Minibinder design review: putative pre-16S rRNA nuclease

The target was a bacterial putative pre-16S rRNA nuclease.

Target sequence: MAATRILALDPGTKRIGVALSDELGWTAQPLETFERKFLGADIAHIKELILRHEVREVVVGMPVQMSGRVGPAAQSAQQFLDALQAAVGIPVVAWDERLTTKAAEQMLIEADVSRKKRKGAVDRVAAALLLKSYLEHLSSLQPAADNPAPDEA

Starting binder sequence: SPKKFIKMAAKLLKDGKFNVDKFLKFAEKEMKKEGMEKLFKSIAKQLKEAEEAKDPENGILIVLIVVATDKKLEKQMMKALKKLKKEAEQ

In silico complex, binder last:
């Protein structure tokens, strides 16, 4: 199979953070942040990323209420997920984004990144943390003999 | 912990003392000991790409932040960062 990478999306109200896995699914690379325009344009850009980076799967962050039920913001994210799944020919998976944005913000504050520079950076870091969590989940599902150690060579 | 690594890396970057090539030399040595050669190459590519970007300091820091959250990598990355810091202080 030529397509090997996983693309992670952290959709916000104004921007979407993007992260990309390596070909082996071991690292989560913060890739970009893009401004949301409208659903069709957003999906077209994502389809371009899928083609360019030979993506086999898309992971979409889902905001989940602390009560364990999907809230209004998650409902909006679900509509985005459904539209994306209908538009792309590869699997689209929802993944829990609880605390990834907060963690990303805290880490950038710890690094003394200015408020202005944190905007786009937070989105990319949050998308990478989301993807990293998903990759760890996938690793935990594999048989012990095939469970990847980084760089098996 | 990732907090200690991030603070140290950020300070070296802010002070203009974070040399990507030297960091990668130290990181390569530490990661090869653990059989992590392909993972090292991926991280090296990310850091070199960030160094070439419009805002290299911010880009490098973002990559390092994500790497620091990986428990398997944190130890090797911290060892490499400490060696870089020690060399920069000579």
């Amino acid at each position: 199979m030529a397509a090997t990478r996983i693309l992670a999306l952290d959709p916000g109200t104004k921007r979407i953070g993007v992260a990309l896995s390596d070909e082996l699914g071991w690292t989560a690379q913060p890739l970009e942040t893009f401004e949301r325009k409208f659903l069709g344009a957003d999906i077209a850009h994502i389809k371009e990323l899928i083609l360019r980076h030979e993506v086999r799967e898309v992971v979409v962050g889902m905001p989940v209420q602390m009560s364990g039920r999907v809230g209004p913001a998650a409902q909006s994210a679900q509509q985005f997920l459904d539209a994306l799944q209908a538009a792309v020919g590869i699997p689209v998976v929802a993944w829990d984004e609880r605390l990834t944005t907060k963690a990303a913000e805290q880490m950038l504050i710890e690094a003394d990144v200015s408020r202005k520079k944190r905007k786009g950076a937070v989105d990319r870091v949050a998308a990478a943390l989301l993807l990293k969590s998903y990759l760890e989940h996938l690793s935990s599902l594999q048989p012990a003999a095939d469970n990847p150690a980084p760089d098996e060579a | 912990s990732p907090k200690k690594f991030i603070k140290m890396a950020a300070k070296l970057l802010k002070d203009g003392k974070f040399n990507v090539d030297k960091f990668l030399k130290f990181a390569e040595k530490e990661m090869k000991k653990e059989g992590m050669e392909k993972l090292f190459k991926s991280i090296a590519k990310q850091l070199k790409e960030a160094e070439e970007a419009k805002d290299p300091e911010n880009g490098i820091l973002i990559v390092l932040i994500v790497v620091a959250t990986d428990k398997k990598l944190e130890k090797q990355m911290m060892k490499a960062l400490k060696k870089l810091k020690k060399e920069a202080e000579q």

All structures and effects described here were predicted by a model and have not been verified by measurement.

1. With E37P, S42I, K54E and A68I, the binder's predicted grip was far looser than that of the starting design, which remained the parent. Of these residues, only S42 had made a steady contact, a hydrogen bond to target T27. The variant could not be placed reliably on the target. Proline may have disturbed helix 3, but no substitution was isolated.

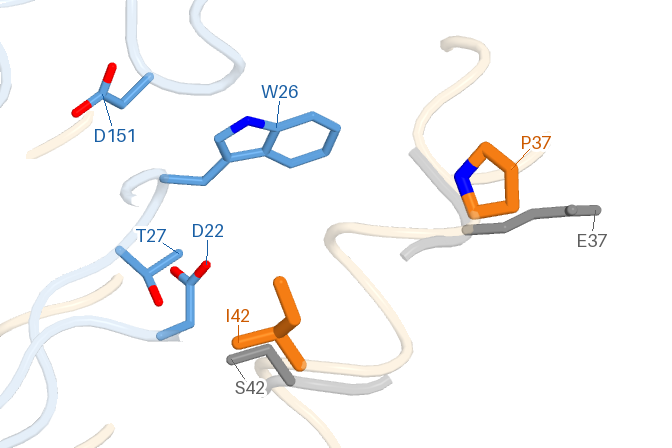
Binder S42I and E37P near target D22, W26, T27 and D151, with old side chains gray, new ones orange and target residues blue. Only one of the repeated predictions is pictured each time, with dashes for its possible hydrogen bonds; the discussion ignores those that don't recur across predictions.

2. K7R, S42K, N58E and I62A improved predicted affinity, and this variant became the parent. R7 formed a salt bridge with target E110, which lysine had only grazed. K42 traded the hydrogen bond to target T27 for a salt bridge with E23, and E58 paired with target R124. The smaller A62 kept target P30 but lost A121 and V125, while binder V63 also reached P30. The new charge pairs plausibly outweighed the lost packing.

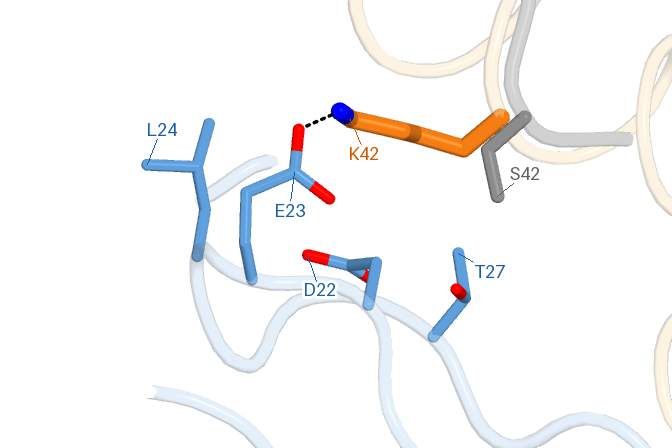
Binder S42K with target D22, E23, L24 and T27.

3. The R7V and E49G variant was predicted to bind about as tightly as the parent and was not kept. V7 gave up the salt bridge to target E110, and G49 lost the hydrogen bond to target Q29. Neither polar contact therefore appeared essential.

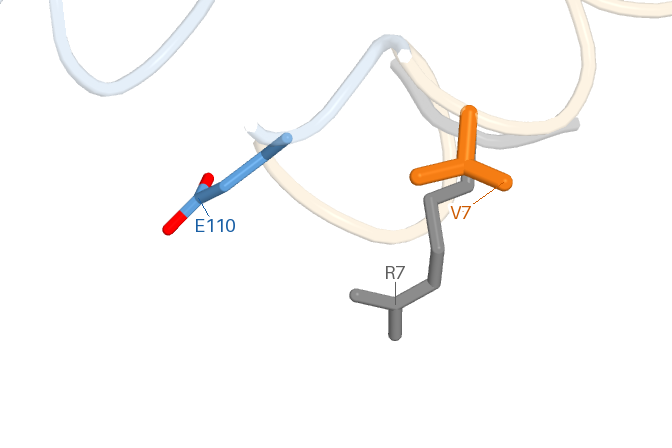
Binder R7V with target E110.

4. K38E, K42L, Q46M and I65W left the modelled grip far looser, so the parent stood. Binder K38 had rested on target W26, K42 had paired with target E23, and Q46 had hydrogen-bonded to target T27. I65 in helix 4 had nestled against target M107, L108 and V125, where tryptophan may have been too bulky. No dependable complex emerged to check that idea.

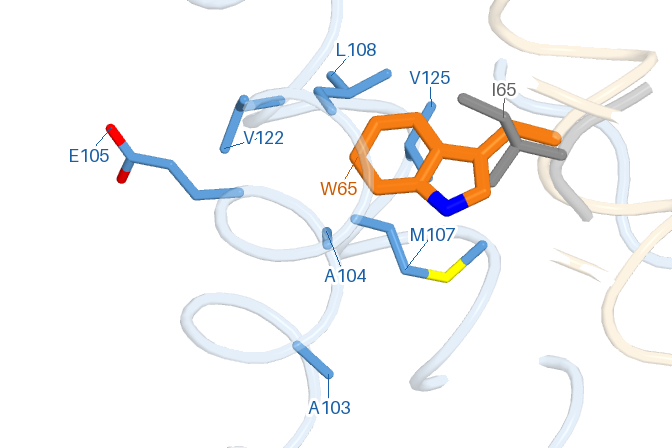
Binder I65W with target residues including M107, L108 and V125.

5. E34R, K38P, D55Y and E58R brought a steep decline in predicted affinity and were dropped. The binding position became uncertain, leaving only the old contacts to go on. E58R put a positive charge where glutamate had paired with target R124, and K38P put a proline into helix 3 beside target W26. Either could have been damaging.

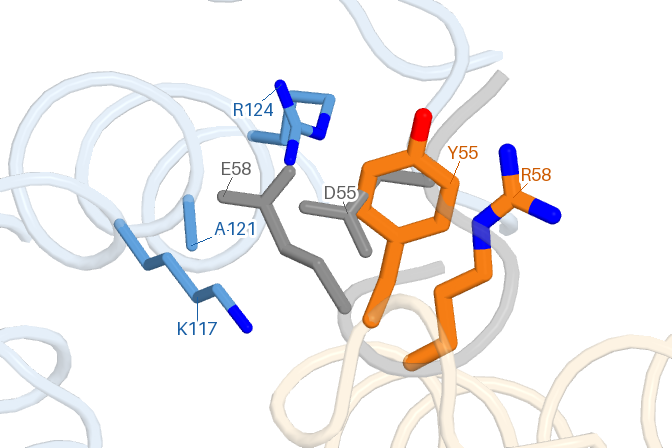
Binder E58R and D55Y with target K117, A121 and R124.

6. The E51A variant was predicted to bind more tightly than the parent and replaced it. Neither side chain at this helix 3 position made steady contact with the target, so the contacts did not explain the gain. Alanine favors helices and may have steadied the binder's own fold.

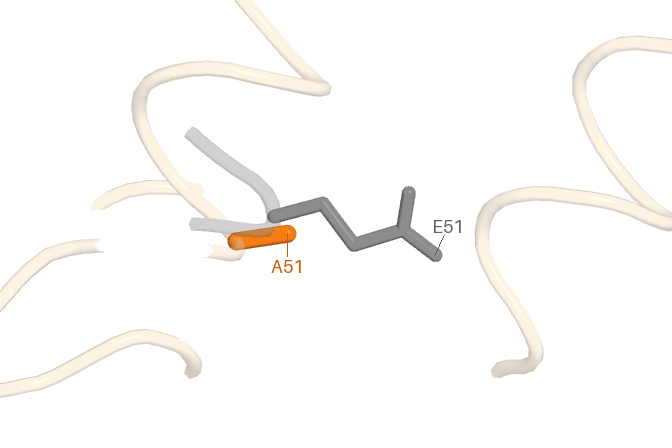
Binder E51A, with no target residue close enough to be drawn.

7. With L39V and V66L, the computed grip was far looser, and the parent was retained. L39 had only brushed target W26 and T27, whereas V66 had sat against target P30 and A128. The variant had no reliable placement. Leucine may have crowded the site at position 66, or valine, a poorer helix former, may have weakened helix 3.

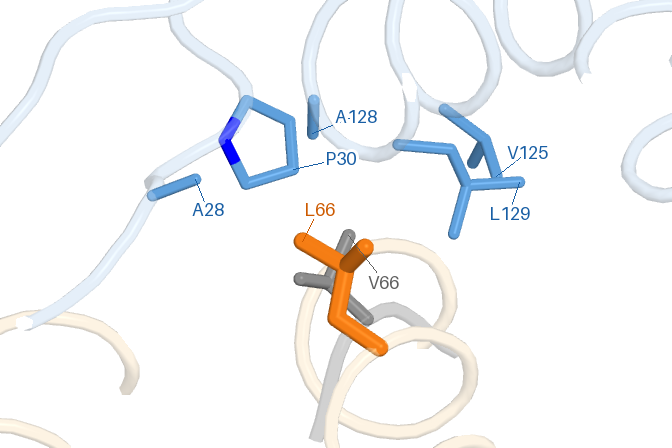
Binder V66L with target A28, P30, V125, A128 and L129.

8. K42R and E49Q lowered predicted affinity sharply and were not carried forward. R42 kept the salt bridge to target E23, and Q49 kept the hydrogen bond to target Q29. Position 42 no longer touched target W26, and binder L61 lost target V113, but these modest differences did not account for so large a decline.

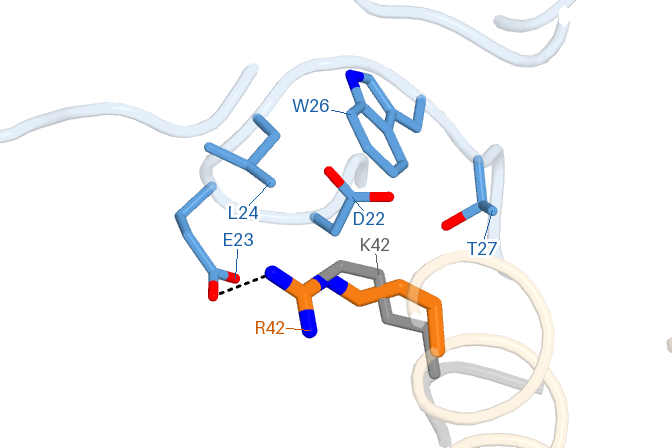
Binder K42R with target D22, E23, L24, W26 and T27.

9. The K42I and A62E variant was expected to bind more tightly and became the parent. I42 gave up the salt bridge to target E23 and lay against D22, W26 and T27. E62 reached target A121 and V125, as the original isoleucine had, and added a salt bridge to R124. Glutamate plausibly suited this spot by offering both a short nonpolar stem and a charged tip. Elsewhere, binder R7 and A10 regained target E110 and A111, while some contacts lapsed, including binder E57's salt bridge to target K117. Neither substitution could be credited alone.

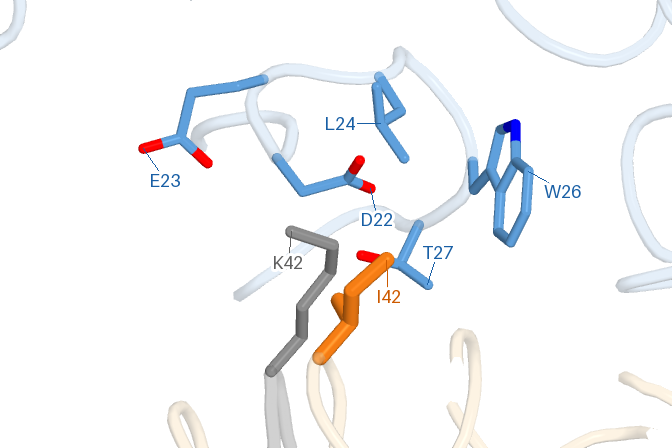
Binder K42I with target D22, E23, L24, W26 and T27.

10. I6V, I42V, Q46E and E58F loosened the predicted grip, leaving the parent in place. V42 and E46 preserved their predecessors' contacts, while V6 kept target M107 and A111 but lost E110. F58 exchanged the salt bridge with target R124 for packing against V113, K117 and A121. The lost charge pair and the shorter valines may both have contributed.

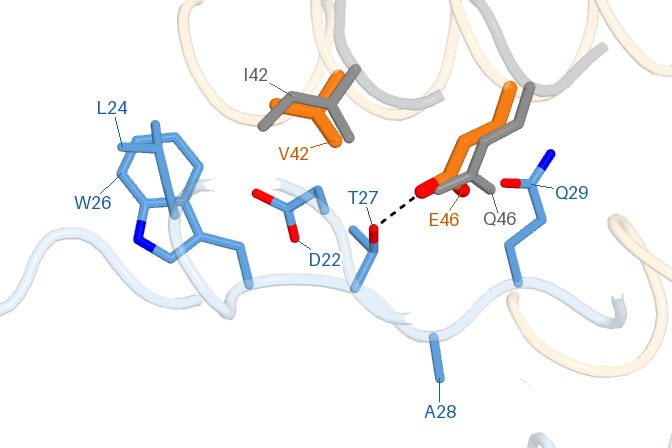
Binder I42V and Q46E with target residues including D22, W26, T27 and Q29.

11. R7K and E62K produced a large fall in computed affinity and were discarded. K7 lost the salt bridge to target E110. K62 still touched target V125 but set a positive charge beside R124, where glutamate had been attracted. Since losing the E110 pairing had been tolerated in step 3, the charge reversal at binder position 62 was the likelier cause.

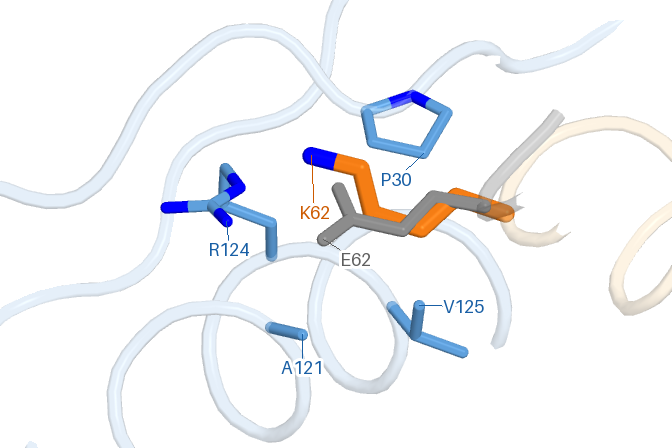
Binder E62K with target P30, A121, R124 and V125.

12. The A10G and K14H variant was modelled as binding about as tightly as the parent, which was kept. G10 scarcely reached target A111, and H14 replaced the salt bridge to target D112 with hydrogen bonds to the backbone of A111 and D112. This part of helix 1 seemed tolerant, although the new bonds might have offset a loss.

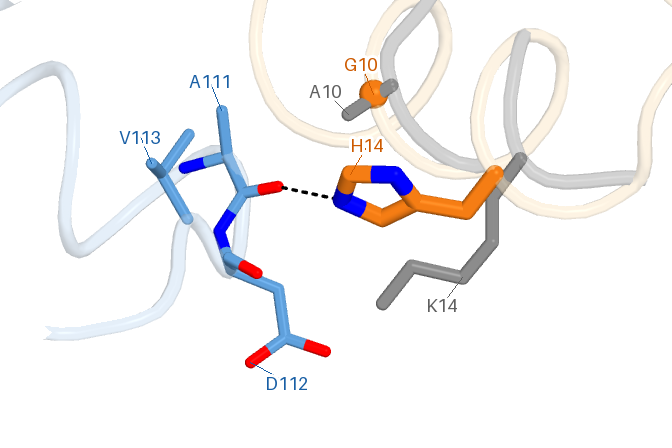
Binder K14H and A10G with target A111, D112 and V113.

13. With E49N, I60L, I65L and A68I, the predicted grip was looser, and the parent stayed. N49 lost the hydrogen bond to target Q29, a loss tolerated in step 3. L65 still met target M107 and L108, and binder positions 60 and 68 had no steady target contact before or after. Binder K38, I43 and E62 lost some packing, suggesting that the reshaped helix 4 side chains had shifted the fit.

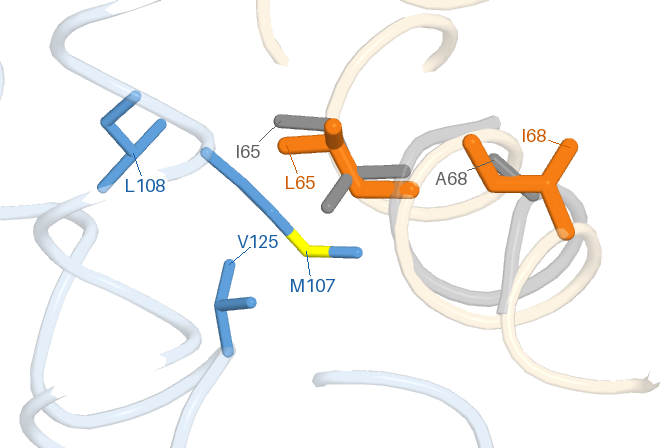
Binder I65L and A68I with target M107, L108 and V125.

14. L39I left predicted affinity about level with the parent's and was not adopted. I39 stayed on target W26 and touched T27 in place of P150. Binder V66 gained target A28, while binder I43 lost target T27. The two similarly sized hydrophobic side chains appeared interchangeable here.

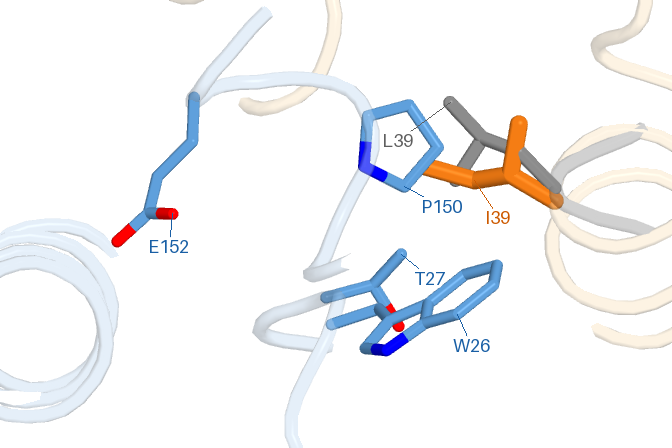
Binder L39I with target W26, T27, P150 and E152.

15. The K14N, K38F, L39M and D70W variant was predicted to bind far less tightly than the parent and was set aside. N14 lost the salt bridge to target D112, and F38 kept target W26 but lost L24. M39 added target T27, and W70, in a binder loop, spread across target T27, A28, K132 and P150. The extra packing did not rescue the variant, and the contacts did not single out a cause.

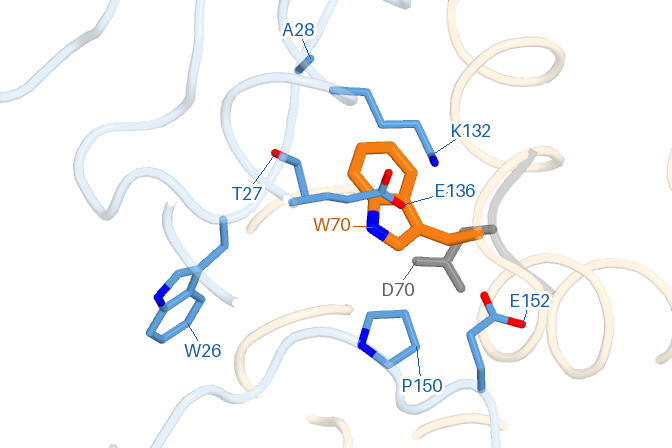
Binder D70W with target residues including T27, A28, K132 and P150.

The best design was the one from step 9, which carried K7R, S42I, E51A, N58E and I62E relative to the start. Its predicted binding was far better than the starting design's, and its interface was modelled with confidence.

Final binder sequence: SPKKFIRMAAKLLKDGKFNVDKFLKFAEKEMKKEGMEKLFKIIAKQLKEAAEAKDPEEGILEVLIVVATDKKLEKQMMKALKKLKKEAEQ

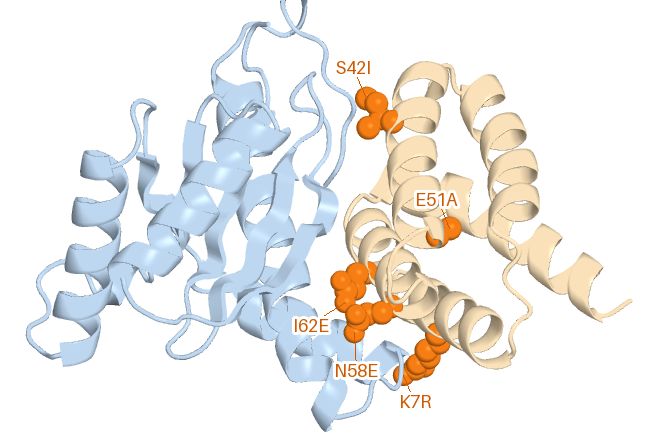
The final complex, with the target pale blue, the binder pale orange and side chains that differ from the start as orange spheres.

Overall, the predictions favored a compact hydrophobic face on binder helix 4, with I65 on target M107 and L108 and V66 on target P30 and A128, alongside acidic residues at binder positions 58 and 62 facing target R124. On helix 3, they favored I42 and either leucine or isoleucine at 39 against the target loop around W26, plus alanine at 51, away from the contacts. Helix 1 covered target M107 and A111 with I6, while the salt bridges from binder R7 and K14 seemed more dispensable. The predictions argued against positive charges facing target R124, proline in helix 3, and larger side chains at binder positions 65, 66, 68 and 70, although each of these cautions was inferred from substitutions made in combination.